Student: The target is a response regulator transcription factor from Adlercreutzia muris, possibly just one domain of it: MTDAVEKPDPYVIFCAEYDLSPRESEVFRLWVTGHGLKYIQNALFVSESMVKSHLRSIYRKCDTHNRDKIIALFERETGDQG

The starting antibody Fv, numbered sequentially along each chain: VH: QVQLVQSGAEVKKPGASVKVSCKASGYTFTDYAISWVRQAPGQGLEWMGVIYPGVFTDYAQKLQGRVTMTTDTSTSTAYMELRSLRSDDTAVYYCARDPIGKSVVWGQGTTVTVSS VL: DIQMTQSPSSLSASVGDRVTITCRASEDISDYLSWYQQKPGKAPKLLIYAASKLATGVPSRFSGSGSGTDFTLTISSLQPEDFATYYCQQEKGGVTFGQGTKLEIK

A model of the two together, with the target as the first chain:
Amino acid sequence: MTDAVEKPDPYVIFCAEYDLSPRESEVFRLWVTGHGLKYIQNALFVSESMVKSHLRSIYRKCDTHNRDKIIALFERETGDQG
Amino acid sequence: QVQLVQSGAEVKKPGASVKVSCKASGYTFTDYAISWVRQAPGQGLEWMGVIYPGVFTDYAQKLQGRVTMTTDTSTSTAYMELRSLRSDDTAVYYCARDPIGKSVVWGQGTTVTVSS
Amino acid sequence: DIQMTQSPSSLSASVGDRVTITCRASEDISDYLSWYQQKPGKAPKLLIYAASKLATGVPSRFSGSGSGTDFTLTISSLQPEDFATYYCQQEKGGVTFGQGTKLEIK
């Protein structure tokens, strides 16, 4: 008998692993899907300064600001191959 | 092996501009941001801004409009240009590989003197 | 701007002493706080990031604590090479340094 498989939210997995705050996780979701600073400001109703601060914290926690490397970390930590 | 080597000392008159270079070696240049920090004689540290190559630049509010930070990835070099110089811009200017993760590497500093 | 105030501005201590330096933020900065050491004529050196995490190659006698608005750097047993000025830096909203604390031996 196989149990139904319910995938946890991969962003919740990544936040736990990389210690992202709830606000950092919202910024992360938008940034790794290709959105720029202006989009994130409008979507989350936050200032440019706050978006930059959250991104700097994400970069520090991921030890890179390279989007492709962060996406690779995300896929590795969540087991999501597509 | 990671090194940041800055351009030499500059003497400028008020109203002029200065452009300080910071050549990086020993690491993948585009993987790390470059911060700029200055220190006036006998004073503390003042953050000027940071550039994330190909991502964004963030400047100290007090310098907004007078400072431009750029990179040339083909030469692994960062630049900081400060315009409309005043005597209180006299300082040692440092570049640093921004503290992403657990380590920071600093340039040797560039003295900029602004006097009439 | 978020202002960072360090205490004391200077202090004298002997080799072997336990030294503490404090830093207060004008508003909550969570753990977005770093400590730097700077010797005369030299570039600063990162000691502590994220309020309490030890930077690479920094001796374990250095430690950081605090979150929110009140932060402390501790040197558990002062060594001769610890003569320096120490700065805190916040990066929750913009980036600002404290004014510095000069540590003199004897």
């Amino acid at each position: 008998m196989t149990d139904a498989v319910e995938k946890p939210d991969p962003y919740v997995i990544f936040c736990a692993e990389y210690d992202l705050s709830p606000r950092e996780s919202e910024v992360f979701r938008l940034w790794v899907t290709g959105h720029g600073l202006k989009y994130i400001q409008n979507a989350l109703f936050v200032s440019e300064s706050m978006v930059k601060s959250h991104l700097r914290s994400i970069y520090r926690k991921c030890d890179t600001h390279n989007r492709d490397k962060i996406i690779a970390l995300f896929e590795r930590e969540t087991g999501d191959q597509g | 092996q990671v090194q940041l080597v800055q351009s030499g000392a500059e003497v400028k008159k008020p109203g002029a501009s200065v452009k300080v270079s910071c050549k990086a070696s020993g690491y993948t240049f585009t993987d790390y941001a470059i911060s700029w920090v200055r220190q006036a004689p006998g004073q503390g540290l003042e953050w000027m801004g940071v550039i994330y190559p190909g991502v964004f630049t963030d400047y100290a509010q007090k310098l907004q409009g007078r400072v431009t930070m750029t990179t040339d990835t083909s030469t692994s070099t960062a630049y900081m240009e400060l315009r409309s110089l005043r005597s209180d811009d006299t300082a040692v200017y440092y570049c640093a590989r921004d503290p992403i993760g657990k380590s920071v590497v600093w340039g040797q500093g560039t003295t900029v003197t602004v006097s009439s | 701007d978020i202002q960072m105030t360090q205490s004391p501005s200077s202090l004298s201590a002997s080799v072997g002493d336990r030294v503490t330096i404090t830093c207060r933020a004008s508003e909550d900065i969570s753990d977005y706080l770093s400590w730097y050491q700077q010797k005369p004529g030299k570039a600063p050196k990162l000691l502590i990031y994220a309020a309490s995490k030890l930077a690479t190659g920094v001796p374990s006698r250095f430690s950081g604590s605090g979150s929110g608005t009140d932060f402390t750097l501790t040197i558990s047993s002062l060594q001769p090479e610890d003569f320096a000025t120490y700065y805190c830096q916040q990066e929750k909203g913009g980036v600002t340094f404290g004014q510095g604390t000069k540590l003199e031996i004897k």

Tutor: All the structures and binding effects here are computed predictions, not measurements.

Student: Round 1 pairs heavy p.Ile100Lys with light p.Tyr32Asp. Ile100 rests against target Asp63 and Thr64, while Tyr32 hydrogen-bonds to target Glu24 and lies against Ser57. Is the variant predicted to enhance binding?

Tutor: No, predicted binding falls sharply, and the complex is too uncertain to read contacts from. Both mutations replace a bulky neutral side chain with a charge, and Asp32 might repel target Glu24. The start remains the working design.

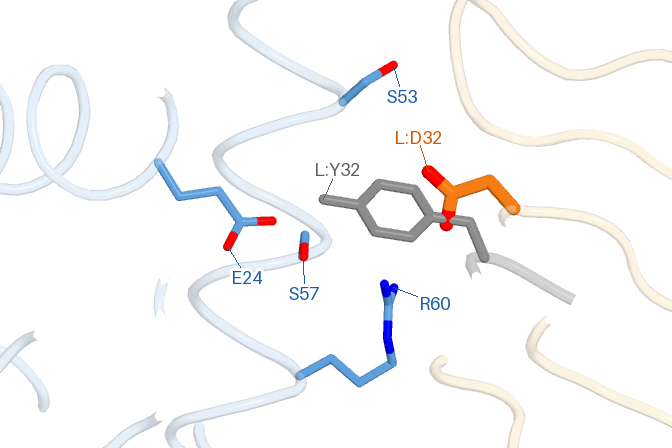
Light p.Tyr32Asp with target Glu24, Ser53, Ser57 and Arg60; in close-ups the old side chain is gray, the new one orange and the target's residues blue. These views use one predicted model apiece and draw its polar contacts as dashes; the description keeps to bonds found in a majority of the models.

Student: Round 2 is light p.Glu91Asp with light p.Gly93Ile. Glu91 forms a salt bridge with target Arg60, and Gly93 grazes target Ser53. Rate the pair as positive, negative or null for predicted affinity.

Tutor: Null, most likely. The shorter acid still reaches Arg60, and Ile93 only brushes Ser53, so little seems to change. Neither mutation is kept.

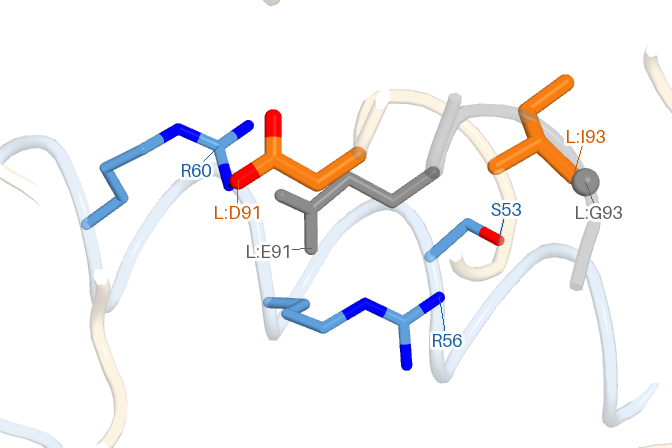
Light p.Glu91Asp and p.Gly93Ile with target Ser53, Arg56 and Arg60.

Student: In round 3, heavy Asp58 has salt bridges to target Lys52 and Arg56, and heavy Gly101 skims target Arg60 and Asp63. So if I introduce p.Asp58Ile and p.Gly101Arg, does predicted binding go down?

Tutor: Yes, it drops steeply, with no reliable binding arrangement, so we discard both. Isoleucine cannot form those salt bridges, and an arginine near target Arg60 may add crowding and repulsion.

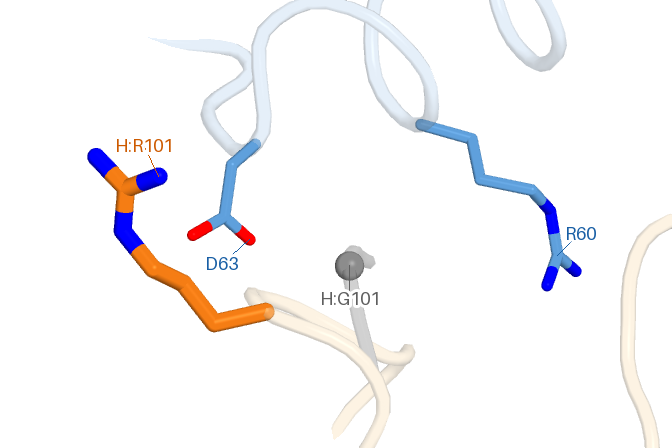
Heavy p.Gly101Arg, laid onto the earlier design's pose, with target Arg60 and Asp63.

Student: Round 4 brings heavy p.Ala33Gln and p.Thr57Gln. Ala33 just reaches target His65, and the backbone of Thr57 hydrogen-bonds to target Lys52. Evaluate the prediction: better binder, worse binder or equivalent?

Tutor: A much worse binder in the model, with no dependable placement. Glutamine could in principle make the same backbone bond at 57, so I suspect lack of room at 33, though the pair cannot be separated. The working design stays.

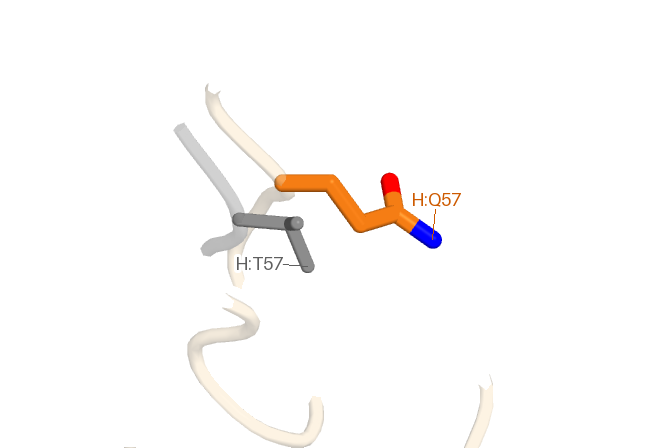
Heavy p.Thr57Gln, with no target residue close enough to be drawn.

Student: Round 5 tries heavy p.Tyr52Phe and p.Pro99Val. Tyr52 nestles against target Arg56, Tyr59 and His65, and Pro99 against target Arg60. Would this variant be preferred over the working design?

Tutor: No, the working design is predicted to bind better, and the variant's position is uncertain. Phenylalanine keeps the ring but lacks the hydroxyl, which may matter among these polar neighbors. Valine could also alter the shape of CDR-H3.

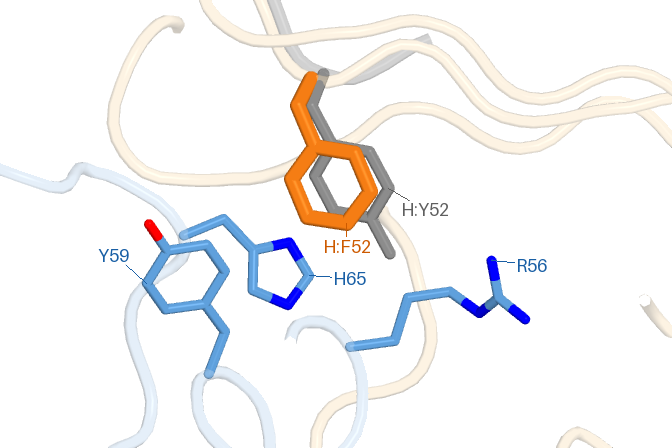
Heavy p.Tyr52Phe with target Arg56, Tyr59 and His65.

Student: Round 6 combines heavy p.Gly101Thr, at the glycine skimming target Arg60 and Asp63, with light p.Glu91Asp, at the acid paired with Arg60. Does this enhance modelled binding?

Tutor: No, predicted binding is essentially unaltered, so neither is adopted. Thr101 only grazes Asp63. Asp91 keeps the salt bridge and adds a backbone hydrogen bond to target Arg56, with no evident net benefit. Either acid appears to serve here.

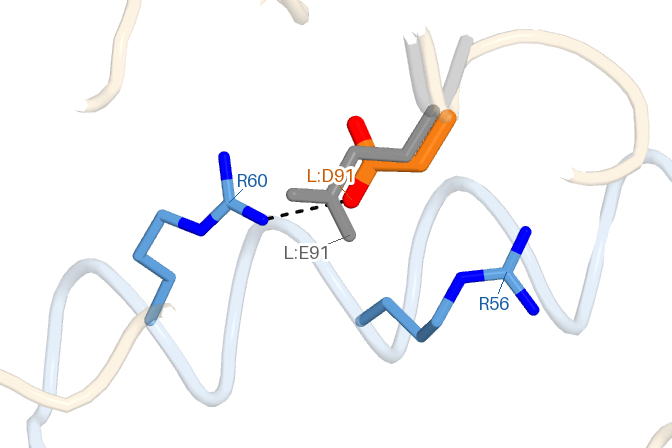
Light p.Glu91Asp with target Arg56 and Arg60.

Student: Round 7 is heavy p.Asp31Thr with p.Phe56Ala. Asp31 has a salt bridge to target Lys69 and a backbone hydrogen bond to His65. Phe56 sits against target Leu37, Lys52 and Tyr59. Positive, negative or null for predicted affinity?

Tutor: Strongly negative, most likely, and no trustworthy complex emerges. The pair removes both a complementary charge and a large hydrophobic surface, and either loss could be responsible. We keep the original residues.

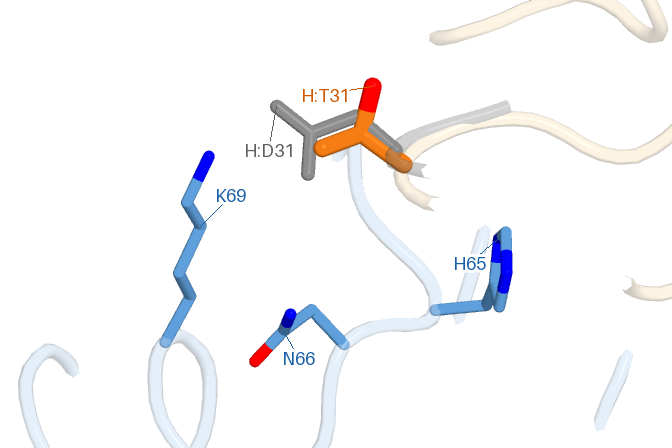
Heavy p.Asp31Thr, laid onto the earlier design's pose, with target His65, Asn66 and Lys69.

Student: In round 8, heavy Pro53 lightly touches target His65, and light Ser34 brushes target Arg60. If I introduce heavy p.Pro53Arg and light p.Ser34Lys, is binding expected to go down?

Tutor: Yes, it is predicted to drop a long way, and the model cannot settle on a placement. Long, positive side chains probably fit poorly at these small positions, facing a surface already rich in arginine and lysine. Both are set aside.

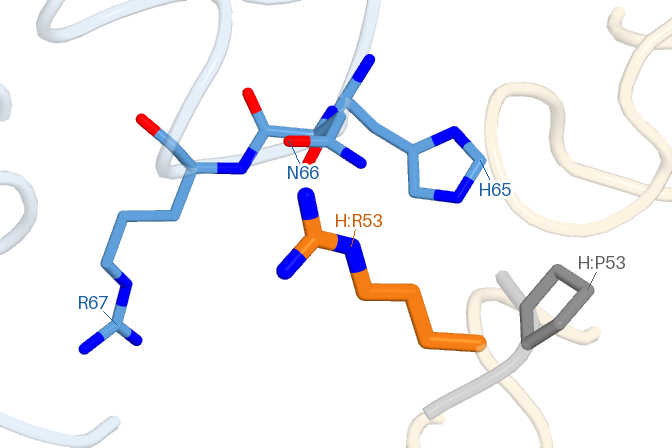
Heavy p.Pro53Arg, laid onto the earlier design's pose, with target His65, Asn66 and Arg67.

Student: Round 9 pairs heavy p.Ala33Asn, at the alanine beside target His65, with heavy p.Asp58Glu, at the acid bridging target Lys52 and Arg56. Better binder, worse binder or equivalent?

Tutor: Worse, by prediction, and without a reliable structure, so the working design stands. Charge is conserved, which suggests a problem of fit: glutamate may be too long at 58, or asparagine too large at 33.

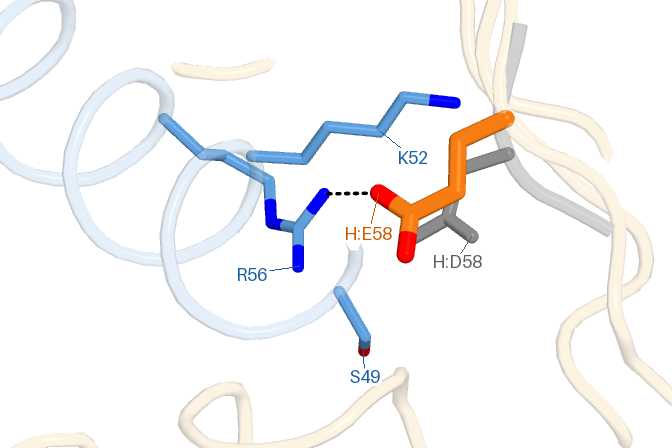
Heavy p.Asp58Glu with target Ser49, Lys52 and Arg56.

Student: Round 10 is heavy p.Val55Glu with p.Pro99Lys. Val55 makes only glancing contact with target Trp31, Tyr59 and His65, and Pro99 leans on target Arg60. Would the variant be preferred for engaging the target?

Tutor: Yes, it is predicted to bind better, and it becomes the working design. Glu55 hydrogen-bonds to target Tyr59 and the backbone of Arg67, and lies against Asn66. Lys99 hardly reaches Arg60. Heavy Thr30 and Asp31 lose their backbone bonds to target His65, and Thr30 bonds to Asn66 instead. Glutamate plausibly helps by accepting hydrogen bonds that valine cannot, though its effect is not isolated.

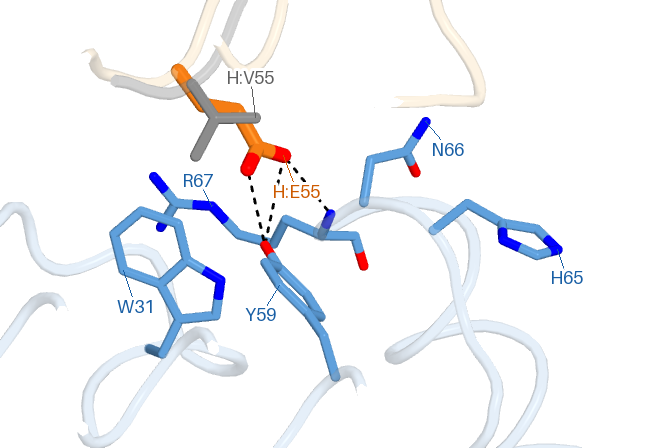
Heavy p.Val55Glu with target Trp31, Tyr59, His65, Asn66 and Arg67.

Student: Round 11 tries heavy p.Tyr52Met and light p.Glu91Tyr. Tyr52 now lies against target Arg56 and Tyr59, and Glu91 only grazes Arg56 and Arg60. Does the variant enhance predicted binding?

Tutor: No, it greatly reduces it, leaving no credible arrangement. Flexible methionine may be a poor substitute for a flat ring, while Tyr91 puts bulk in place of a negative charge near the arginines. Neither goes forward.

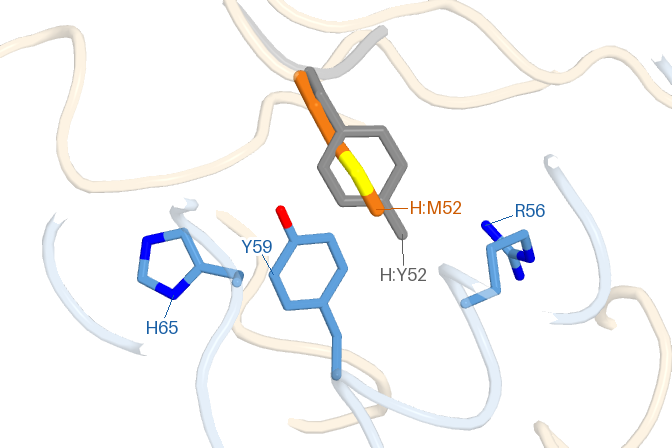
Heavy p.Tyr52Met with target Arg56, Tyr59 and His65.

Student: Round 12 uses heavy p.Tyr52Ser and p.Asp58Ser. Tyr52 contacts target Arg56 and Tyr59, and Asp58 now simply rests against target Lys52. How do you rate the pair for predicted affinity?

Tutor: Very negative, most likely, with the binding geometry unresolved. Serine offers a hydroxyl but probably leaves a gap where the ring was, and the charge at 58 disappears too. The working design is unchanged.

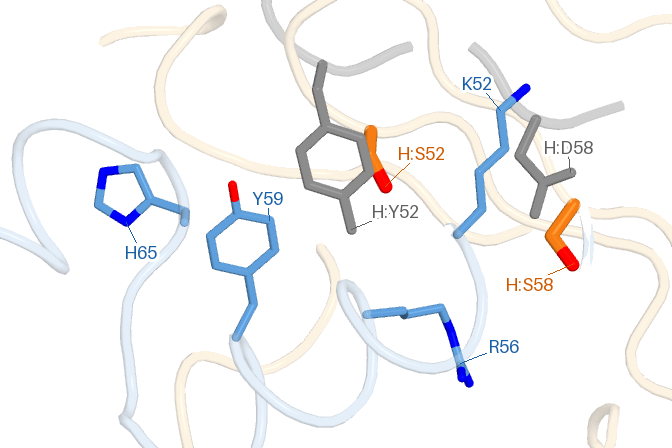
Heavy p.Tyr52Ser and p.Asp58Ser with target Lys52, Arg56, Tyr59 and His65.

Student: In round 13, heavy Glu55 bonds to target Tyr59 and the Arg67 backbone and touches Asn66, while the backbone of heavy Gly101 bonds to target Asp63. With p.Glu55Tyr and p.Gly101Thr, does modelled binding go down?

Tutor: Yes, it drops. Tyr55 keeps the Arg67 bond and settles against target Trp31 and His65, but loses the bond to Tyr59. Thr101 touches target Arg60 instead of bonding to Asp63, and heavy Thr30 loses its bond to Asn66. The added packing apparently does not repay the lost hydrogen bonds, so Glu55 and Gly101 stay.

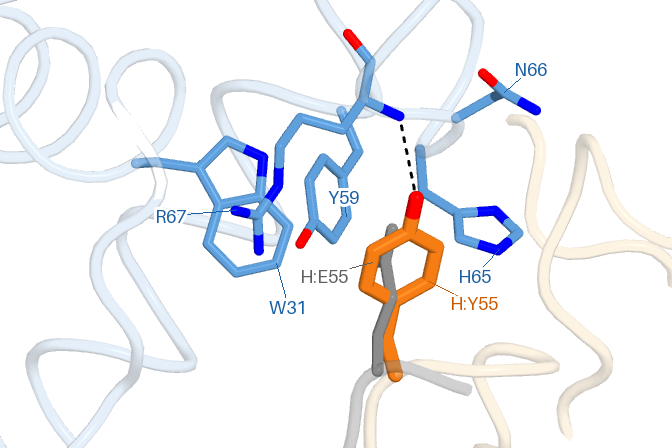
Heavy p.Glu55Tyr with target Trp31, Tyr59, His65, Asn66 and Arg67.

Student: Round 14 is light p.Glu91Asp with light p.Val95Asp. Glu91 brushes target Arg56 and Arg60, and Val95 just reaches Arg56. Better binder, worse binder or equivalent?

Tutor: A better binder, in the prediction, and both mutations join the working design. Asp91 forms a salt bridge with Arg60, and Asp95 with Arg56. Heavy Phe56 gains contact with target Arg56, while light Tyr32 loses its packing against Ser57. Earlier pairs containing Asp91 made no clear difference, which points toward Asp95, but here Asp91 also restores a lost salt bridge, so both may contribute.

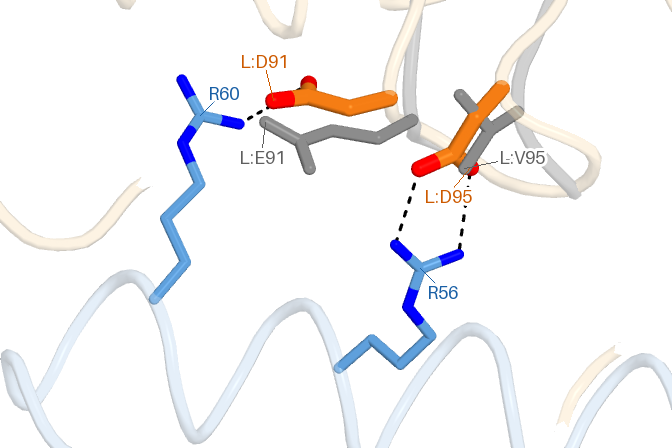
Light p.Glu91Asp and p.Val95Asp with target Arg56 and Arg60.

Student: Round 15 pairs heavy p.Asp31Glu with p.Val50Ile. Asp31 touches target Lys69 and forms a salt bridge with it, and Val50 sits against target Arg56. Would this variant be preferred over the working design?

Tutor: Yes, it is predicted to bind better, and both are kept. Glu31 still touches Lys69 but without the salt bridge, and Ile50 still meets Arg56. Isoleucine may fill the space more snugly, but these contacts do not really explain the gain.

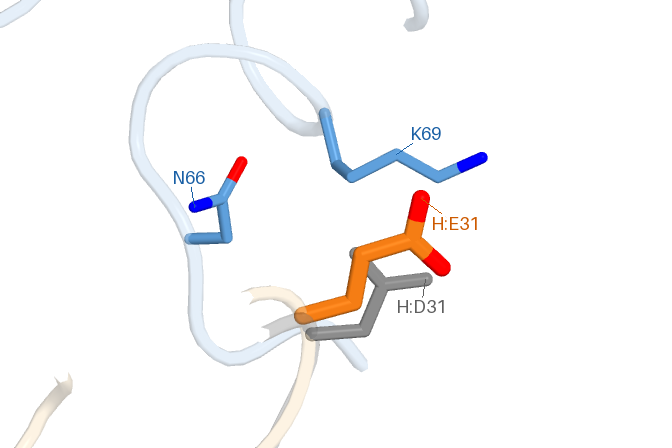
Heavy p.Asp31Glu with target Asn66 and Lys69.

Student: Which design comes out best overall?

Tutor: This latest one, carrying heavy p.Asp31Glu, p.Val50Ile, p.Val55Glu and p.Pro99Lys, plus light p.Glu91Asp and p.Val95Asp. It is predicted to bind far better than the start, with a confidently modelled interface.

Its sequence: VH: QVQLVQSGAEVKKPGASVKVSCKASGYTFTEYAISWVRQAPGQGLEWMGIIYPGEFTDYAQKLQGRVTMTTDTSTSTAYMELRSLRSDDTAVYYCARDKIGKSVVWGQGTTVTVSS VL: DIQMTQSPSSLSASVGDRVTITCRASEDISDYLSWYQQKPGKAPKLLIYAASKLATGVPSRFSGSGSGTDFTLTISSLQPEDFATYYCQQDKGGDTFGQGTKLEIK

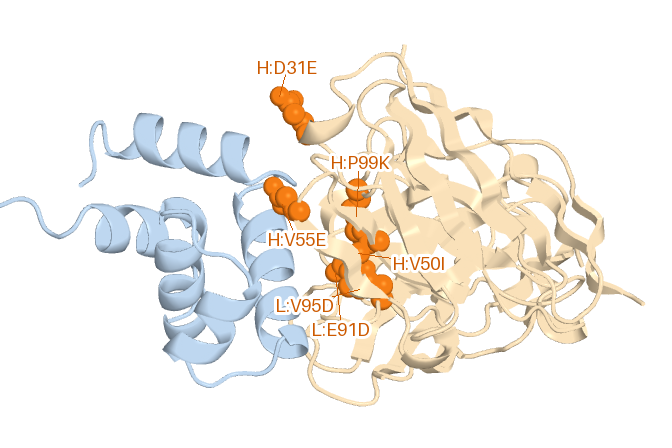
The whole final complex, with the target pale blue, the binder pale orange and the side chains that differ from the start as orange spheres.

Student: So what does this target want from a binder?

Tutor: The predictions favor acids and aromatic rings against its positively charged helices. Target Arg56 is central: it forms salt bridges with heavy Asp58 and light Asp95, and is flanked by heavy Ile50, Tyr52 and Phe56. Those rings also cover target Tyr59, and Phe56 extends to Trp31, Lys52 and Leu55. Light 91 suits an acid near target Arg60, and light Tyr32 hydrogen-bonds to target Ser57.

Around the target's loop from Asp63 to Asn66, the predictions favor close fit and hydrogen bonds. Heavy Glu55 reaches target Tyr59 and the Arg67 backbone, heavy Ile100 lies along the loop, and heavy Thr30, Ala33, Lys99 and Gly101 bond to it through their backbones.

They disfavor replacing heavy Tyr52 or Asp58, stripping the ring from heavy Phe56, enlarging heavy Ala33, and putting long positive side chains at heavy 53 or 101 or light 34. Heavy Lys99 shows that positive charge is tolerated in some places. Since every mutation came with a partner, each of these preferences is an inference.